Engineer: A proline sits in a loop between helices of FlgN, a flagellar protein from Desulfobulbus sp., and our nanobody is modelled against that loop and the neighboring helices.

Target sequence: MTDVRQTMEDSLALYRQLKCAMDMIERKLPLLDVAATVRATGELERLHERILGMDRKLLQEIRPENVHALEGQMEIRRSLLTEILEQNRTLLPKLKSRLAGYRNELLKIRSGITSMRGYQHKMNPRGGRINTVN

Starting nanobody: QVQLVESGGGLVQAGGSLRLSCAASGLTFPIIFVGWFRQAPGKEREFVAAIYSDGDTKYADSVKGRFTISRDNSKNTQYLQMNSLKPEDTAVYYCAAFVRAPGGGGGLLAYWGQGTQVTVSS

This is the structural model for those sequences.
């Protein structure tokens, strides 16, 4: 018989990893460039897929006879899931908005190269903010 | 908000019968199984009986043949018929529902009632 307690611990470890990653990403968000934002989103997605796989395994192993031994772990899991879902309501839109902004800037750069906007930026008003990328 | 409310507990003589009911409200997620658990003073909570969403049932060995679980889906209520009660059946009986929460996590959730006391005197 598979040790359902071990499978539950493995599931909890994945939820904790997801929470930790979300906290770190949220804390660093003002400092993330586009590449880092793409990597952060990918990390969250990979953890999500692993969690779904582990939850499917749990569903196969949980039985009425063994679930009472998991009561404490299930309570921790519910609490953690609640925190993750609440954090997702604010963090995921922020990440998606940042990625959408990058796509818009990329499109403007392609169109702006045609209009030579970056060239004009270098010549004066220090609007020398942008640019340039090679 | 999910609520599970047990009823039907009480004091009964050995050999007697009781019928426990558990009414669920606010439960919108698909049920995996619902069931009954019990906890005697100083002991760990133990499984008694369960019924799956497809109607399949399971019983602890100590209650097989004496207890019957059933479910009325139209009332969101499950029942535990307890016959041939023994002093060893004395415990707080908890109903529980185990469900699959929708949404990103696909998680498993458990809800528990407050419990109802069953006391079997010899």
């Amino acid at each position: 018989m598979t040790d359902v307690r071990q499978t539950m611990e493995d599931s909890l470890a994945l939820y904790r990893q997801l929470k930790c990653a979300m906290d770190m990403i949220e804390r660093k968000l003002p400092l993330l460039d586009v590449a880092a934002t793409v990597r952060a989103t990918g990390e969250l997605e990979r953890l999500h897929e692993r969690i779904l796989g582990m939850d499917r395994k749990l569903l196969q192993e949980i039985r009425p006879e063994n679930v009472h031994a998991l009561e404490g772990q299930m309570e921790i899991r519910r609490s953690l899931l609640t925190e993750i879902l609440e954090q997702n309501r604010t963090l995921l839109p922020k990440l998606k908005s940042r990625l959408a902004g990058y796509r818009n800037e990329l499109l403007k750069i392609r169109s702006g190269i045609t209009s030579m906007r970056g060239y004009q930026h270098k010549m004066n008003p220090r609007g020398g903010r942008i640019n340039t990328v090679n | 908000q999910v609520q599970l409310v047990e009823s039907g507990g009480g004091l009964v003589q050995a050999g007697g019968s009781l019928r426990l009911s558990c009414a669920a409200s606010g439960l919108t997620f698909p049920i995996i199984f619902v069931g009954w658990f019990r906890q005697a003073p100083g002991k760990e909570r133990e499984f008694v009986a369960a019924i799956y969403s497809d109607g399949d049932t399971k019983y602890a060995d100590s209650v097989k043949g004496r207890f019957t679980i059933s479910r009325d889906n139209s009332k969101n209520t499950q029942y535990l018929q307890m016959n041939s009660l023994k002093p060893e059946d004395t415990a707080v009986y908890y109903c529980a529902a185990f469900v699959r929460a929708p949404g990103g996590g696909g998680g498993l959730l458990a809800y528990w009632g407050q419990g109802t006391q069953v006391t079997v005197s010899s």

Numbering runs sequentially along each chain, without an antibody scheme. How do they meet?

Analyst: That proline, target P64, lies against binder F33, F47, A50 and Y52, while CDR3 reaches along the helices. All structures and binding effects here are computed, not measured, and may be mistaken. Each mutant is compared with the incumbent, the best design so far.

Engineer: What does R100F do in CDR3?

Analyst: The modelled interface deteriorates. The arginine only grazes target L59, yet with phenylalanine no reliable pose emerges. So faint a contact doesn't explain the loss.

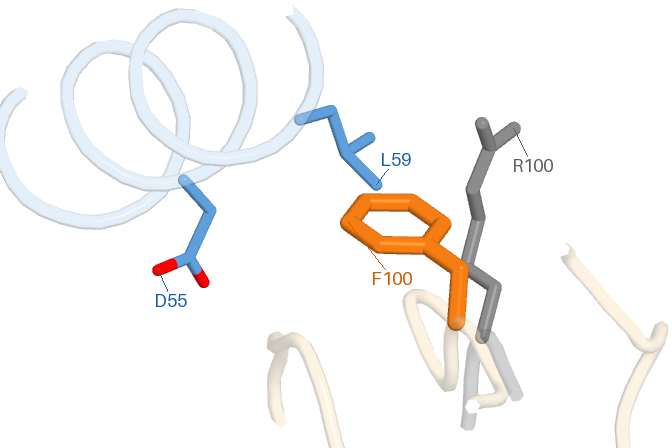
R100F near target D55 and L59, with the old side chain gray, the new one orange and target residues blue. The close-ups each come from a single predicted structure, whose polar contacts are dashed; some don't hold up in repeat predictions, and the text doesn't count them.

Engineer: And I32F, in CDR1?

Analyst: The modelled interface holds level. Either side chain rests on target L59, though binder F33 loses touch with target R63. The larger hydrophobic group seems tolerated without adding anything.

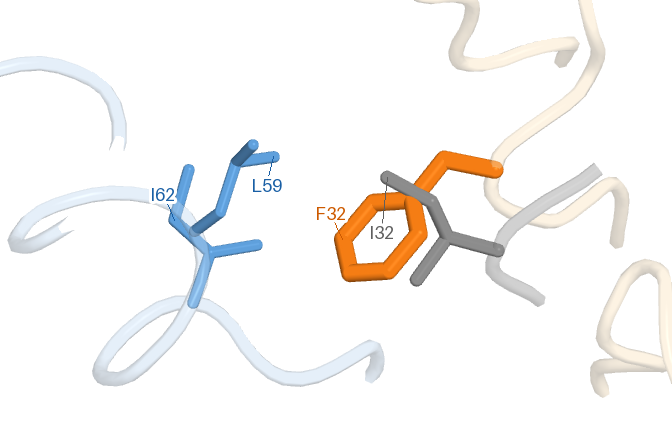
I32F beside target L59 and I62.

Engineer: What about L108I with A110E, both in CDR3?

Analyst: They leave the modelled interface about the same. Isoleucine keeps leucine's packing on target L58 and L59 and its backbone hydrogen bond to R77. Glutamate retains alanine's contact with target M74, but packs against R78 in place of a backbone hydrogen bond. The pose shifts, with binder W112 gaining target V67 and binder F37 losing target H68.

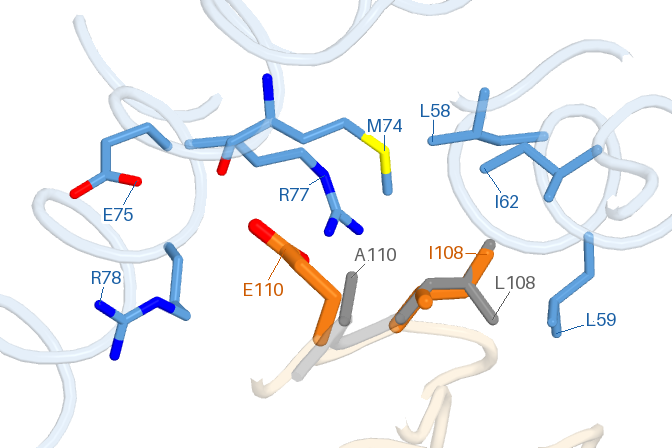
L108I and A110E among target L58, L59, M74, R77 and R78.

Engineer: How does K58G fare in CDR2?

Analyst: The modelled interface deteriorates. Lysine packs against target E65 and forms a salt bridge with it, while glycine yields no dependable pose. That pairing probably outweighs any repulsion from nearby target R63.

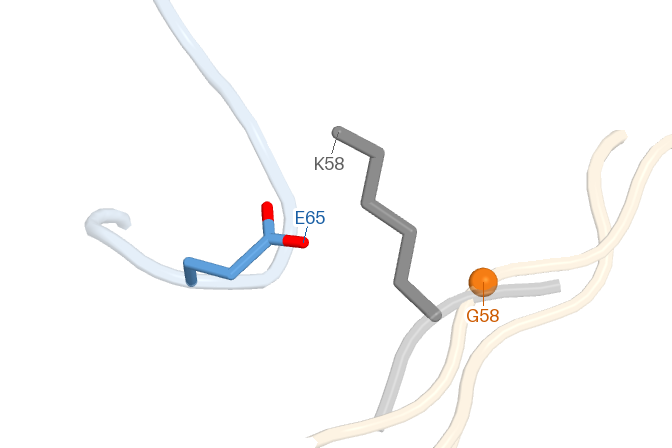
K58G beside target E65.

Engineer: What happens with R100A?

Analyst: Here the modelled interface deteriorates too, and a light touch on target L59 gives way to an uncertain pose. Since small and bulky replacements both suffer, arginine may contribute through charge or loop shape.

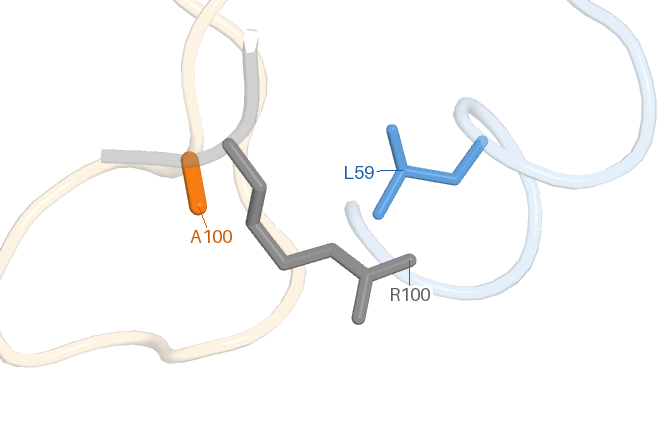
R100A near target L59.

Engineer: And F33V, in CDR1?

Analyst: The modelled interface deteriorates sharply. Phenylalanine lies across target I62, R63 and P64, whereas valine leaves the complex without a trustworthy pose. Presumably it is too short to cover that loop.

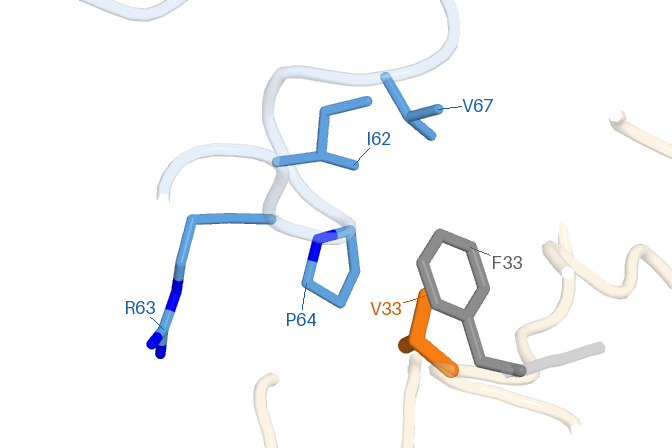
F33V with target I62, R63, P64 and V67.

Engineer: What about F33I?

Analyst: It brings another large deterioration in the modelled interface, with no settled pose. Hydrophobicity alone seems insufficient. A broad aromatic face suits packing against proline, and neither branched side chain offers one.

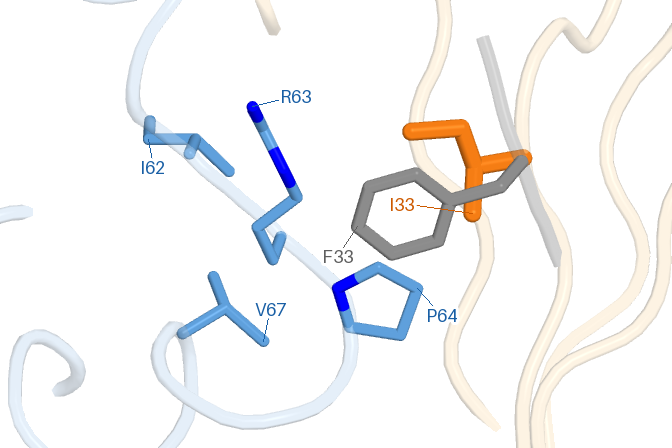
F33I laid onto the earlier design's pose, with target I62, R63, P64 and V67.

Engineer: What does G104Y do in CDR3?

Analyst: The modelled interface is essentially unchanged. Glycine makes a backbone hydrogen bond to target H48. Tyrosine makes one to target Y15, packs on L18, H48, I84 and N88, and also hydrogen-bonds to N88. Meanwhile binder I32 loses target L59, which may offset those additions.

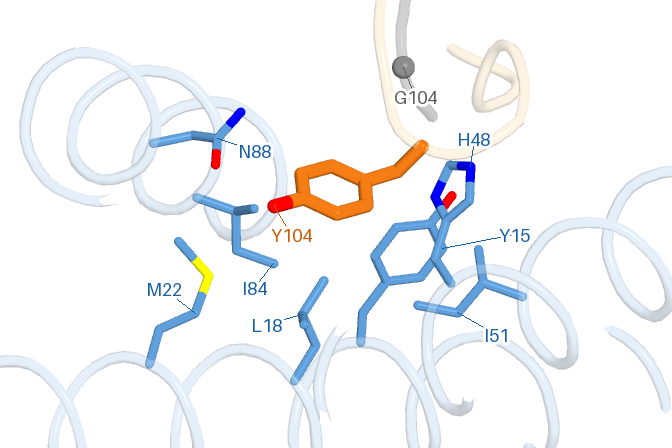
G104Y among target Y15, L18, H48, I84 and N88.

Engineer: And P102R, in the same loop?

Analyst: The modelled interface improves greatly, making this the incumbent. Proline has no stable contact, and arginine merely brushes target L85. Target V67 gains binder W112 and loses binder F98. These changes hardly account for the gain, though removing proline's backbone constraint might let CDR3 settle better.

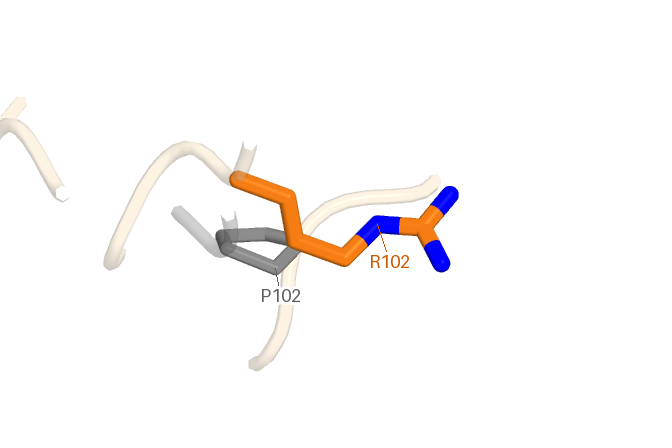
P102R, with no target residue close enough to draw.

Engineer: How do F33K in CDR1 and G105F in CDR3 fare together?

Analyst: The modelled interface deteriorates severely, and no credible pose remains. In the incumbent, F33 covers target I62, R63, P64 and V67, while G105 just skims D55. Losing the ring is the likelier cause, given the earlier swaps, but this pair cannot establish that.

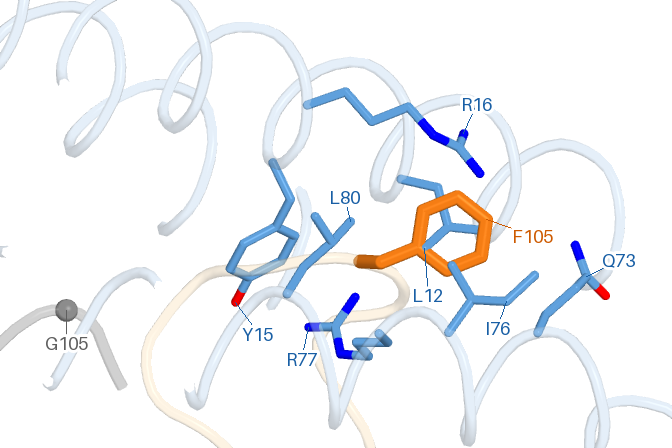
G105F laid onto the earlier design's pose, with target Y15, R16, I76 and R77.

Engineer: What about P30I in CDR1 with G104R in CDR3?

Analyst: With these the modelled interface improves, and both enter the incumbent. Position 30 has no lasting target contact before or after. Glycine 104 grazes target L52, and arginine finds no steady partner. The contacts neither explain the gain nor assign it to one swap.

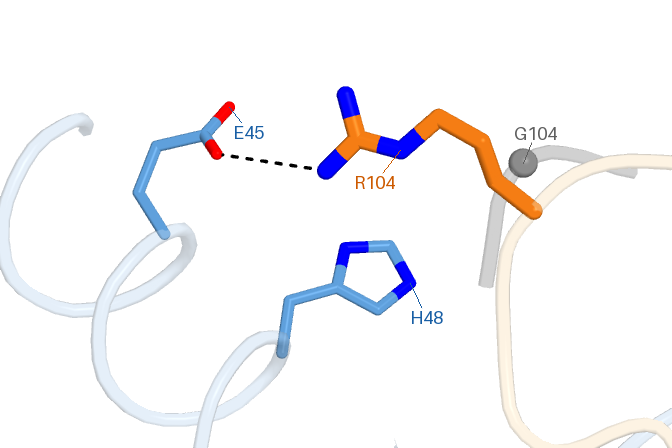
G104R near target E45 and H48.

Engineer: And G105F alone?

Analyst: Little changes in the modelled interface overall. Glycine only brushes target H48 and L52, while phenylalanine packs on L18, H48, I84, L85 and N88, and binder R104 gains a backbone hydrogen bond to H48. The extra contacts earn it no place, but its tolerance here points further toward F33K as the earlier problem.

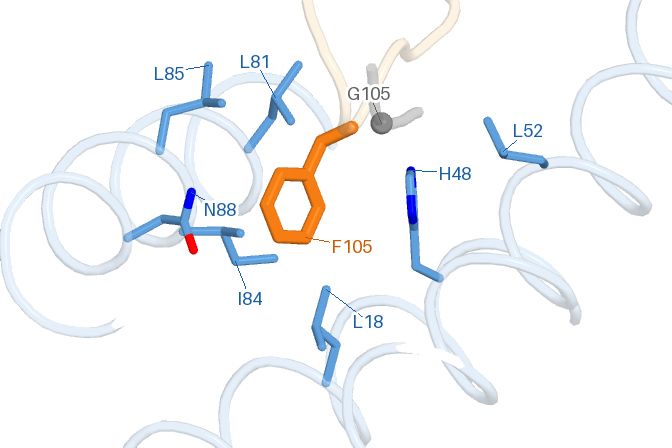
G105F among target L18, H48, I84, L85 and N88.

Engineer: What happens with F33G and the CDR3 swap G106N?

Analyst: The modelled interface deteriorates heavily. The ring's packing on the target loop and V67, and G106's faint contact with target D55, give way to an unresolved pose. Removing the ring could suffice, so asparagine cannot be judged separately.

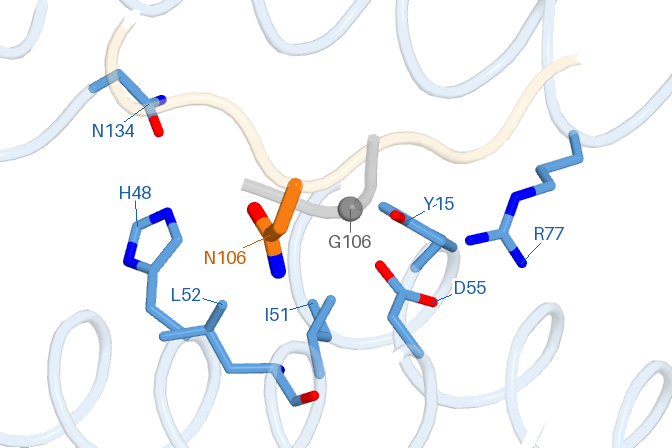
G106N with target Y15, H48, I51, L52 and D55.

Engineer: How about G105A?

Analyst: The modelled interface stays much as it is. Glycine skims target H48 and L52, and alanine skims Y15, H48, L81 and L85. This position appears indifferent to the sizes tried.

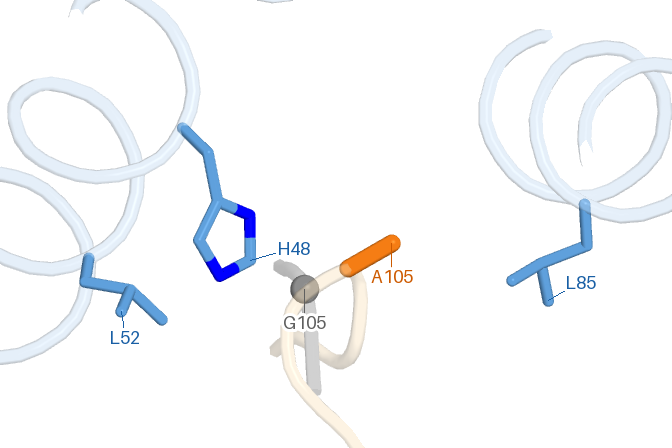
G105A near target H48, L52 and L85.

Engineer: And Y52E in CDR2 with Y111I in CDR3?

Analyst: A large deterioration of the modelled interface follows. Glutamate exchanges tyrosine's packing on target P64 for a salt bridge with R63. Isoleucine loses the other tyrosine's contact with target R78, and binder W112 leaves target V67 and M74 for H68. The new charge pair apparently cannot compensate, though either swap could be responsible.

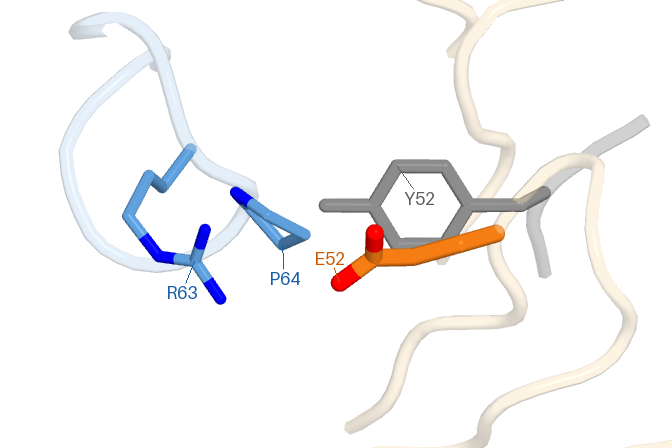
Y52E beside target R63 and P64.

Engineer: What does reverting with R104G do?

Analyst: The modelled interface neither improves nor deteriorates appreciably. Neither residue holds a steady contact, though binder L109 gains target R77. This suggests P30I supplies the earlier pair's benefit, perhaps through CDR1's shape. The incumbent keeps R104.

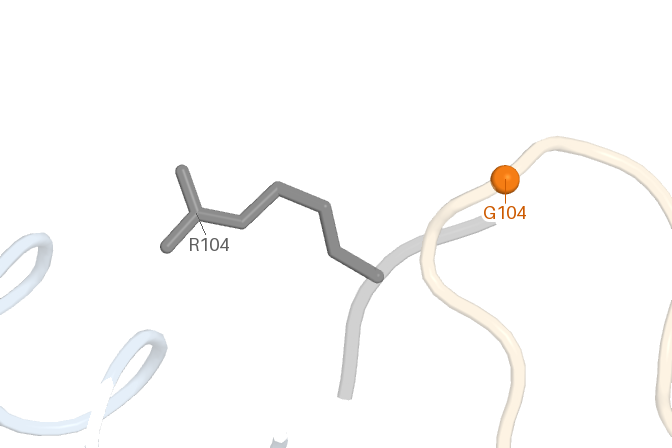
R104G with the old binder laid onto the new pose and no target residue close enough to draw.

Engineer: And G106M, in CDR3?

Analyst: The modelled interface improves, and the swap is kept. Where glycine barely reaches target D55, methionine packs against Y15, L18, H48, I51 and L81. Its flexible, nonpolar chain plausibly fits this largely hydrophobic patch on the helices. Binder R104 also gains a backbone hydrogen bond to target H48 and packing on L52.

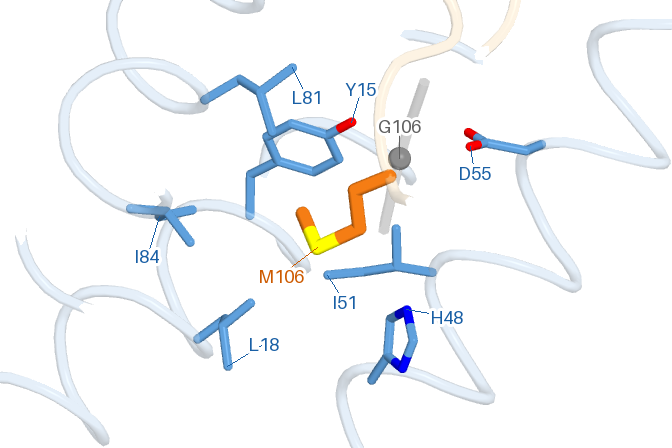
G106M among target Y15, L18, H48, I51 and L81.

Engineer: Which design comes out best overall?

Analyst: That one, carrying P30I, P102R, G104R and G106M. Its modelled interface is confidently placed and greatly improved over the start.

Final nanobody: QVQLVESGGGLVQAGGSLRLSCAASGLTFIIIFVGWFRQAPGKEREFVAAIYSDGDTKYADSVKGRFTISRDNSKNTQYLQMNSLKPEDTAVYYCAAFVRARGRGMGLLAYWGQGTQVTVSS

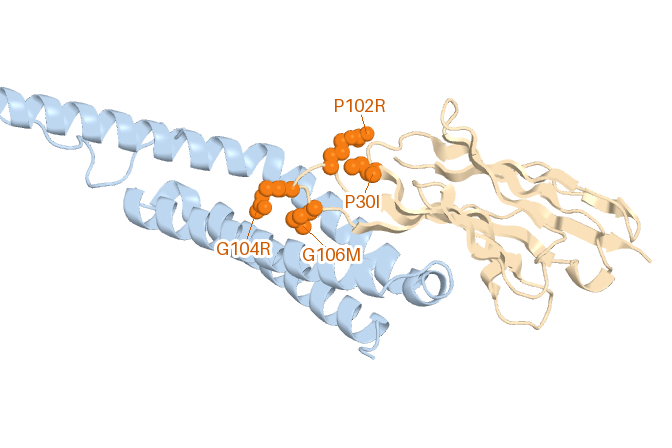
The whole final complex, with the target pale blue, the binder pale orange and side chains that differ from the start as orange spheres.

Engineer: So what does this target want from a binder?

Analyst: At the target loop, the predictions favor aromatic cover for P64, above all from binder F33, alongside F47 and Y52. They also favor positive side chains at binder 58 and 45, pairing with target E65 and E71, although position 45 is untested.

Along the helices, they favor methionine at binder 106 and leucine or isoleucine at 108. Binder F98, L109, A110, Y111 and W112 extend the packing around target M74 and R78. Arginine at 100 and 102, and probably isoleucine at 30, are preferred for reasons the contacts leave unclear.

Binder 104 and 105 are permissive: R104 reaches target E49 in the final model, but added bulk at either position shows no clear predicted benefit by itself. The predictions argue against replacing F33's ring, removing K58 or R100, or giving up Y52 and Y111 together.